# Reshaping a minibinder against a VapC toxin

The target, a VapC family toxin from a bacterial type II toxin-antitoxin system: MEILLDTCSLIWLVMGGGKLSKAAQSQIEKAKTVYVSSISSFEIAHAASRGSLELPCEPDAWFYDALEKHDLSEIHLSGKIAAASVKLPRIHKDPCDRFIIATAKLTGLAVVTGDHIFKEYDIPTLS

The starting binder, 84 residues long: MSLPIGRSMSAEAFLALLRDNGLATEDALRRLRAVVDELAAKGETTRRFLDLDLRDENGRMRPYSFVLVAKRGRVTITVGPAPQ

The predicted pose of the binder on its target:
């Protein structure tokens, strides 16, 4: 089965996986393809610029190295995804999370996330 | 020497780092090598999570989490602390 990581799950995977639940780890092991959204690169770069996330290298280099090293596939932010994100119920206001939710709805992917608010949308979630 | 938390290395380089710096027991090295060999032999892209105790910078044995990725016959390892 194919899955989509949220930004936190991506960071936890790249940091050795210990903060991922055993269920999330099992799903990542079983997945044929593990996707990440391009918007996660934005979130990571933004967090690094504010000092809330420390990275060993430039954020874009970190993101692409993570894709290569962990065999992750990028889903680009399309105009369809961006428009769909506006139509989501106003449960969660964070645009980046809304882009990830919209990506999941349009692709049918289950989202690996520790954020319970993702469960408020009509998408499969893996915690 | 401290573990390279959150950095990916070839399995060979990582095993050498552990051995050369005394960061793992012989049993831990043997177990890690066995998993690396298993994954490399599959010939397909795979991921494996594994927990092992390693020596931290204070010489104490602590649990660490490993993500192993086998890709095109090569295995890379990323290490981080495991939850207690």
């Amino acid at each position: 089965m194919e899955i989509l990581l949220d930004t936190c799950s991506l960071i936890w995977l790249v940091m050795g996986g210990g903060k991922l639940s055993k269920a999330a780890q099992s799903q990542i092991e079983k997945a044929k393809t593990v996707y990440v959204s391009s918007i996660s690169s934005f979130e990571i770069a933004h967090a690094a610029s504010r000092g809330s996330l420390e990275l060993p290298c430039e954020p874009d280099a970190w993101f692409y190295d993570a894709l290569e090293k962990h065999d992750l596939s990028e889903i680009h932010l399309s105009g369809k995804i961006a428009a769909a994100s506006v139509k989501l119920p106003r449960i969660h206001k964070d645009p980046c999370d809304r882009f990830i939710i919209a990506t999941a709805k349009l692709t049918g992917l289950a989202v690996v996330t520790g954020d319970h608010i993702f469960k408020e949308y009509d998408i499969p979630t893996l915690s | 020497m401290s573990l390279p938390i959150g950095r990916s290395m070839s399995a060979e380089a990582f095993l050498a780092l552990l051995r050369d710096n005394g960061l793992a027991t012989e049993d831990a090295l043997r177990r890690l090598r066995a998993v690396v060999d298993e994954l490399a032999a599959k010939g397909e892209t795979t991921r494996r999570f594994l927990d092992l105790d390693l020596r931290d910078e204070n010489g104490r044995m602590r649990p660490y989490s490993f993500v192993l990725v086998a890709k095109r016959g090569r295995v890379t390892i990323t290490v981080g602390p495991a939850p207690q």

The site combines a largely nonpolar patch of the target (L13, L20, I28), the glycine loop G16 to G18, and a polar stretch from E68 to D71. The binder faces it with three strands and nearby loops. All structures and outcomes here come from computer prediction, with nothing measured at the bench.

Each trial modifies the reference, meaning the best design so far.

## The first and second strands

Trial 1 combines F49->M and K71->I. Binder F49, on the first strand, rests against target L13, G17, L20, Q25, I28 and E29, and its backbone hydrogen-bonds to E29. Binder K71, on the second, forms salt bridges with target E68 and D71. The pair is predicted to be strongly affinity-reducing, and no reliable bound structure emerges. Flexible methionine may fill the patch less well than a ring, but either replacement could be responsible.

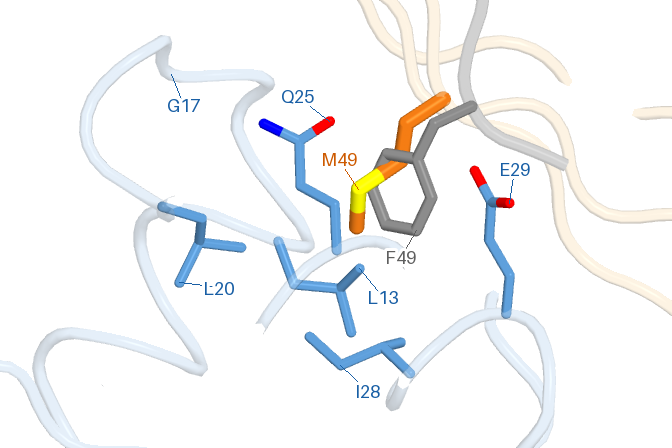
F49->M near target L13, L20, Q25 and I28, with the old side chain gray, the new one orange and target residues blue. Throughout, dashed lines are the polar contacts of just the one model drawn; a bond that most other predictions lack is treated as absent in the text.

Trial 2 pairs F49->W, at the same patch, with S65->G, where the binder's second strand brushes the target's glycine loop. According to the structural model, this greatly decreases binding. The binder shifts, and W49 keeps target L13, L20 and Q25 but loses G17, I28 and E29. Tryptophan may be too bulky, though glycine could also loosen the strand.

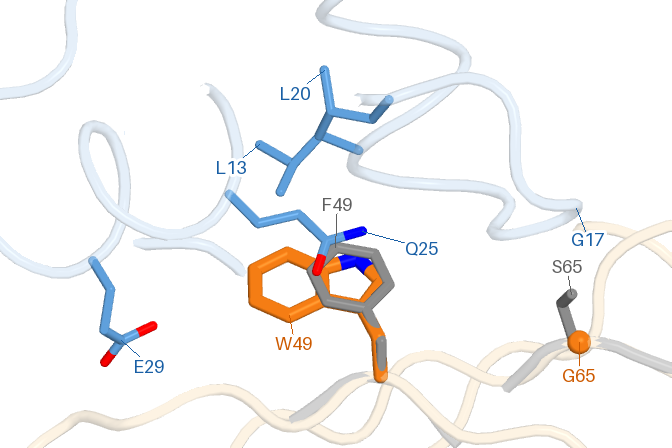
F49->W and S65->G with target L13, G17, L20, Q25 and E29, the old binder laid onto the new pose.

Trial 3 makes V69->L and K71->N on the second strand. Binder V69 only grazes target K69 and H70, while binder K71 has its salt bridges to target E68 and D71. For this variant, the interface is predicted to bind better, and it becomes the reference. Binder L69 lies against target H70 and D71, and binder T78 also meets H70. Binder N71 has no lasting contact, and binder R47 loses its salt bridge to D71. Leucine's longer reach may outweigh the lost charge pairs, which often contribute little when exposed to water, but neither replacement is tested alone.

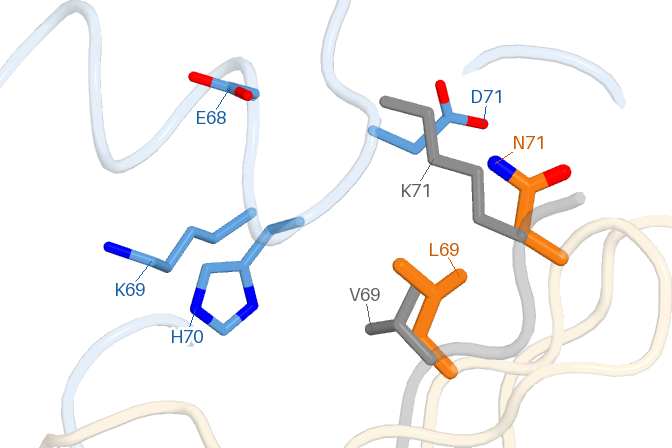
V69->L and K71->N beside target E68, K69, H70 and D71.

Trial 4 introduces R47->A and V79->M. Binder R47, on the first strand, leans on target V34 and hydrogen-bonds to the backbone of target H70 and D71. Binder V79, on the third, skims target M15 and G16. One would expect this variant to bind far more weakly than the reference, and the model cannot place it with confidence. Alanine cannot supply arginine's side-chain hydrogen bonds, a plausible cause, although M79 may contribute.

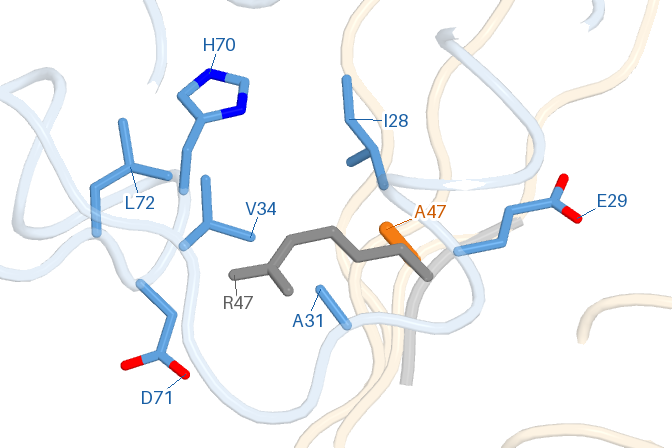
R47->A near target V34, H70 and D71, with the variant laid onto the earlier design's pose.

Trial 5 joins F49->N, at the nonpolar patch, with P83->H, where a binder loop touches target G18. With these replacements, the binder is predicted to engage the target much less readily. No dependable pose results. Small, polar asparagine seems a poor partner for leucine and isoleucine, but the loss of proline's rigidity could matter too.

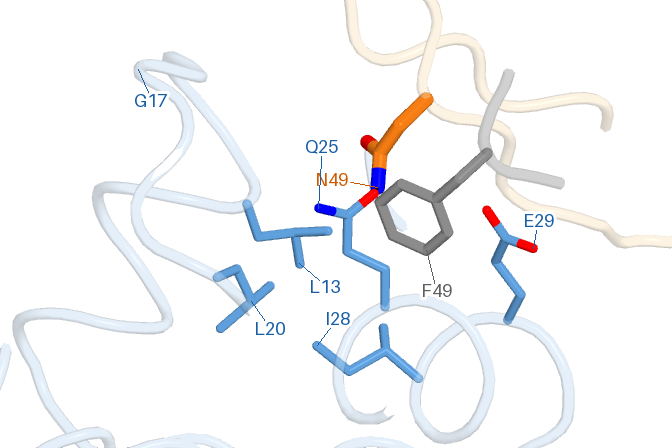
F49->N among target L13, G17, L20, Q25, I28 and E29.

Trial 6 tests V67->F on the second strand, where the valine contacts target L13 and G16. Predicted binding afterward is about the same, so V67 stays. The ring keeps L13 and trades G16 for target H70, while binder R47 and T78 lose contacts with H70. There seems to be room for a larger nonpolar residue, with gains and losses cancelling.

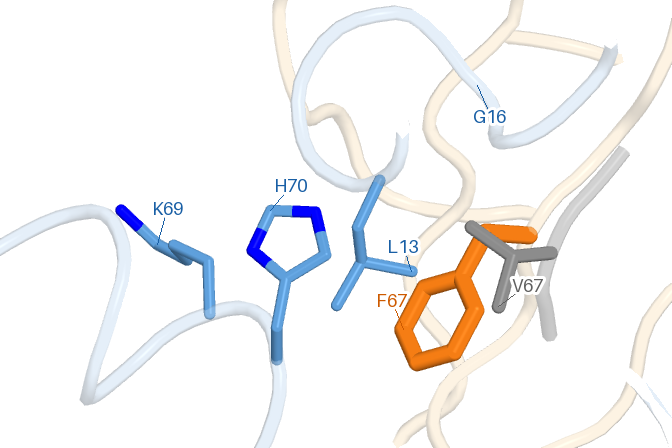
V67->F with target L13, G16, K69 and H70.

## Around target H70

Trial 7 makes T78->S on the third strand, where the threonine sits against target H70. The model marks it as affinity-reducing. Yet S78 hydrogen-bonds to H70 and to the backbone of target V14, and binder residues 6 to 8 gain contacts. These additions do not explain the decline. Threonine's branched side chain may be needed to support the strand and fit against the histidine.

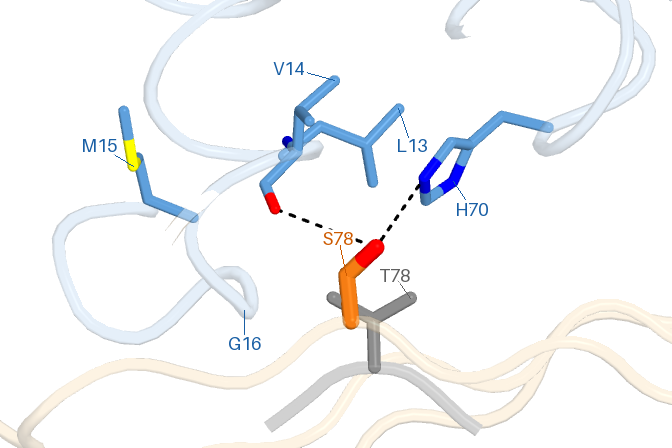
T78->S near target V14 and H70.

Trial 8 tries R47->K, altering the binder residue that touches target V34 and bonds to the backbone of H70 and D71. According to the structural model, this sharply decreases binding. K47 keeps the H70 bond and meets target I28, but loses V34 and D71. Binder L69 also leaves D71, and T78 leaves H70. Since the positive charge is preserved, the likely requirement is arginine's broad guanidinium group, which can bridge neighboring backbone carbonyls.

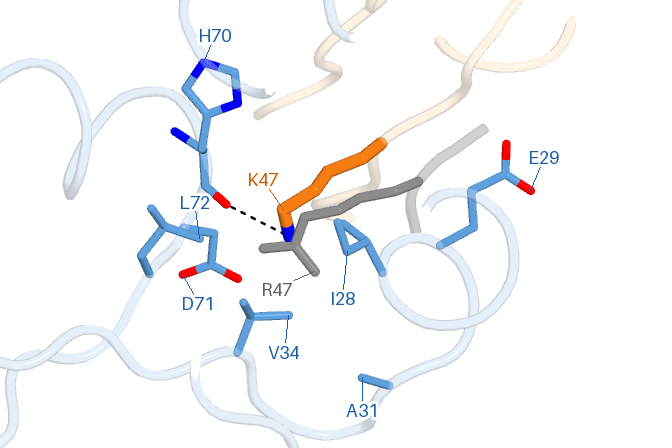
R47->K with target I28, V34, H70 and D71.

## The glycine loop and its surroundings

Trial 9 makes F66->M on the second strand, where the phenylalanine has only marginal contact with target G16. For this variant, the modelled interface binds better, and it becomes the reference. M66 forms a backbone-to-backbone hydrogen bond with G16. Because the side chain takes no part in that bond, the effect is probably indirect: slimmer methionine may let the strand settle against the loop.

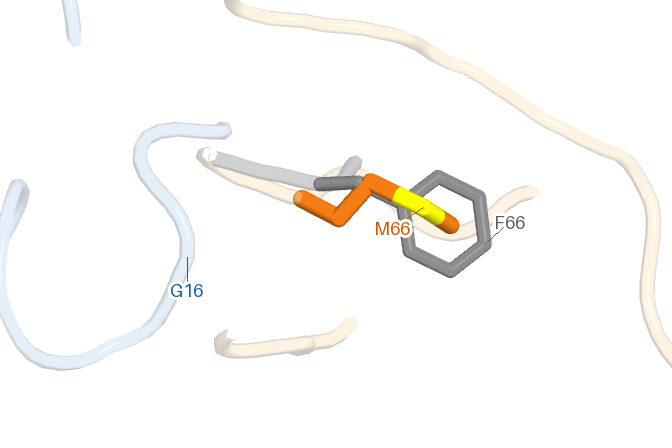
F66->M beside target G16.

Trial 10 tests G80->S on the third strand, where the glycine lies just within reach of target M15 and G16. One would expect it to bind more weakly than the reference. S80 hydrogen-bonds to the backbone of target G16 and G18, but binder M66 loses its G16 bond and F49 loses target G17. Even a small side chain here seems to compete with better contacts.

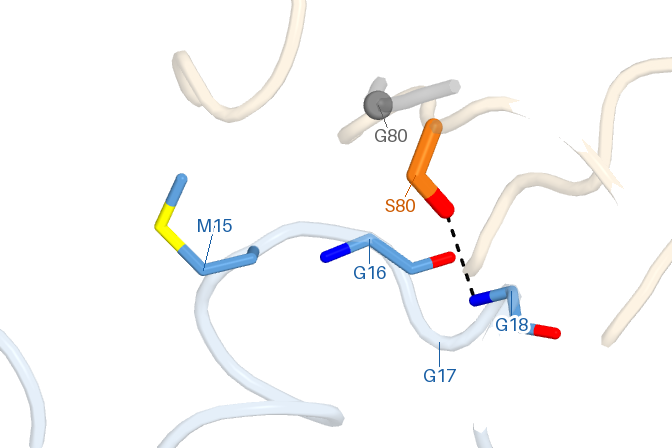
G80->S with target M15, G16, G17 and G18.

Trial 11 makes I5->V in a binder loop that glances off target M15. The binder is predicted to engage the target much as before, and I5 is retained. Valine makes the same faint contact, suggesting that one methyl group matters little at this edge.

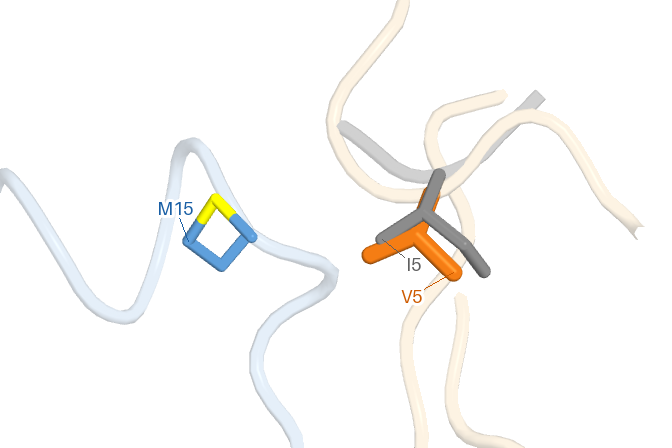
I5->V near target M15.

Trial 12 combines F49->I, at the patch around target L13, L20 and I28, with M66->R, at the backbone bond to target G16. Predicted binding after these replacements is far weaker, with no trustworthy pose. Isoleucine is nonpolar but may lack the ring's reach, while arginine may crowd the loop. Their effects cannot be separated.

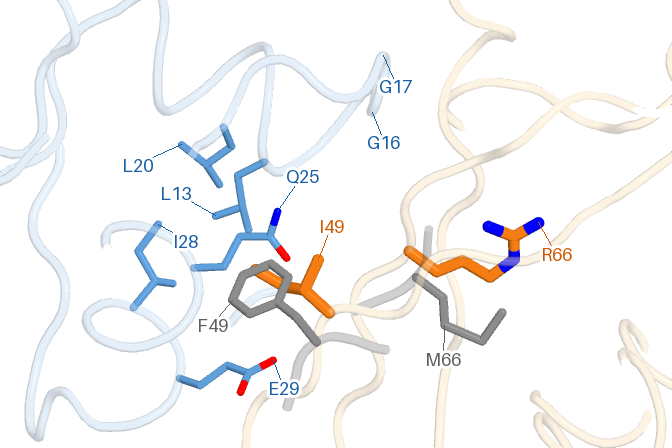
F49->I and M66->R with target L13, G16, L20 and I28.

Trial 13 revisits the binder threonine against target H70 with T78->L. The prediction is a large drop in affinity. L78 contacts target V14 and G16 instead, while binder M66 loses its G16 bond and V67 loses target L13. Leucine may push the second strand out of place. Like serine, it lacks threonine's branch next to the backbone, which could help explain both results.

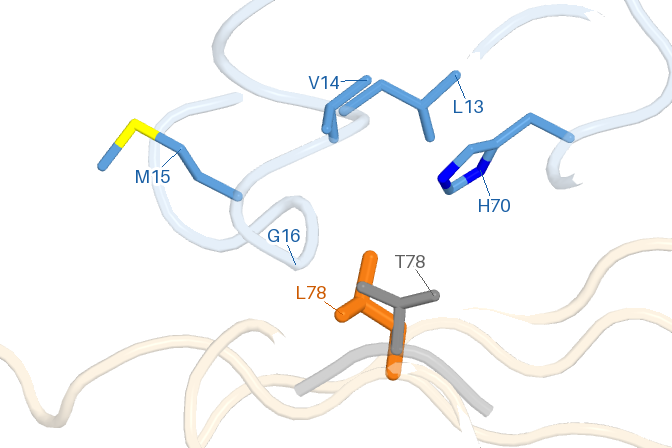
T78->L near target V14, G16 and H70.

## The strands and their flanking contacts

Trial 14 pairs F49->M, at the nonpolar patch, with T76->P on the third strand, where the threonine grazes target K69. According to the structural model, binding decreases severely, and the complex has no well-defined arrangement. Methionine again comes under suspicion, but proline lacks a backbone NH and could disrupt the sheet on its own.

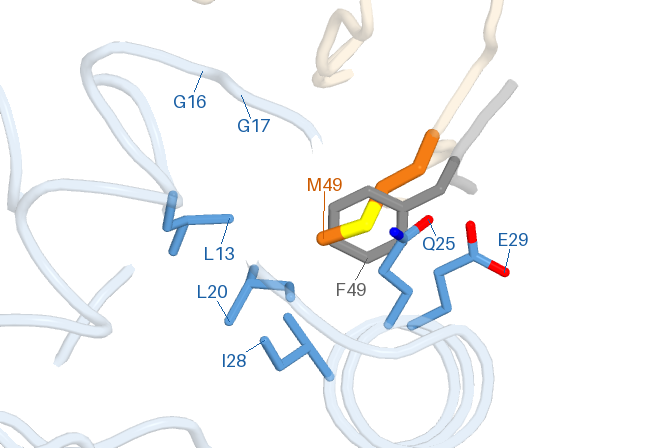
F49->M among target L13, G17, L20, Q25, I28 and E29.

Trial 15 makes M66->Y and G80->M. Binder M66 bonds to the backbone of target G16, and binder G80 lies close to target M15 and G16. For this variant, the interface is expected to bind far worse, and no credible pose is found. Both replacements add bulk beside the loop. Crowding would fit the earlier results with phenylalanine at 66 and serine at 80, though neither change is isolated here.

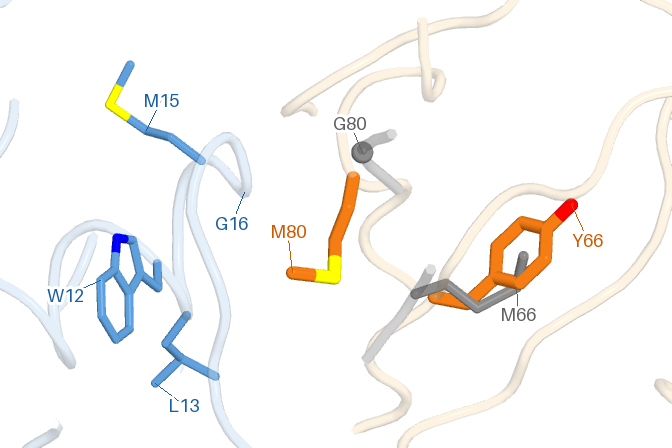
G80->M and M66->Y with target W12, L13, M15 and G16.

Trial 16 combines T45->N, in a binder loop that brushes target D71, with R47->K, at the contacts to target V34, H70 and D71. One would expect much weaker binding than for the reference. N45 moves against D71, but K47 again loses V34 and the D71 bond, and binder M66 loses its G16 bond. Lysine alone gave a large decline in trial 8, so it is the likely cause, and asparagine does not compensate.

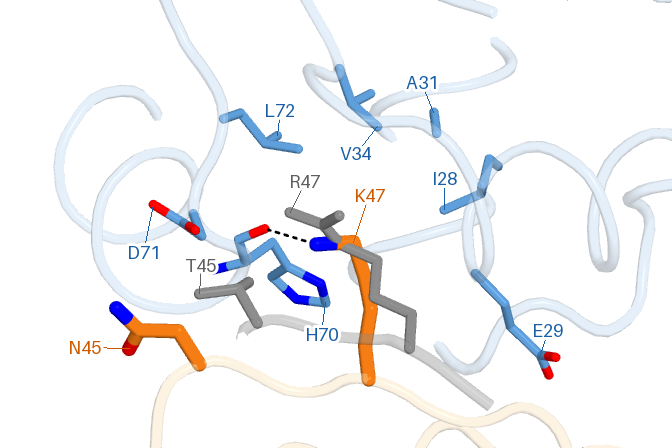
R47->K and T45->N near target I28, V34, H70 and D71.

## What this target wants from a binder

The best design carries V69->L, K71->N and F66->M, and is predicted to bind better than the start, with a confidently modelled interface: MSLPIGRSMSAEAFLALLRDNGLATEDALRRLRAVVDELAAKGETTRRFLDLDLRDENGRMRPYSMVLLANRGRVTITVGPAPQ

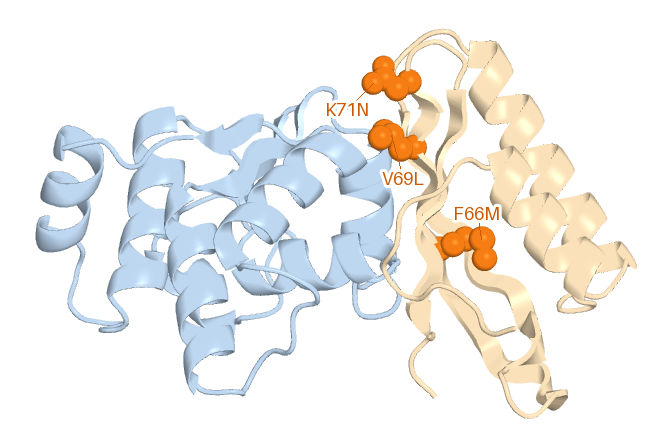
The final complex, with the target pale blue, the binder pale orange and side chains that differ from the start as orange spheres.

The predictions favor arginine at binder position 47, bonding to the backbone of target H70 and D71, and phenylalanine at 49, covering target L13, L20 and I28. Every variant lacking F49 fares far worse, although each also carries another replacement.

Beside the target's glycine loop, they favor methionine at binder 66 and glycine at 80, which appear to leave room for the backbone bond to G16. Against target H70, they favor threonine at binder 78 and leucine at 69, the latter tested only with asparagine at 71. Binder 67 accepts valine or phenylalanine. Binder S8, D51 and P83 complete the rim, meeting target K69, K22 and G18, respectively.

The predictions argue against lysine at binder 47, serine or leucine at 78, and added bulk by the glycine loop. Extra hydrogen bonds and salt bridges do not guarantee a better predicted interface, so judge each new contact together with whatever it displaces.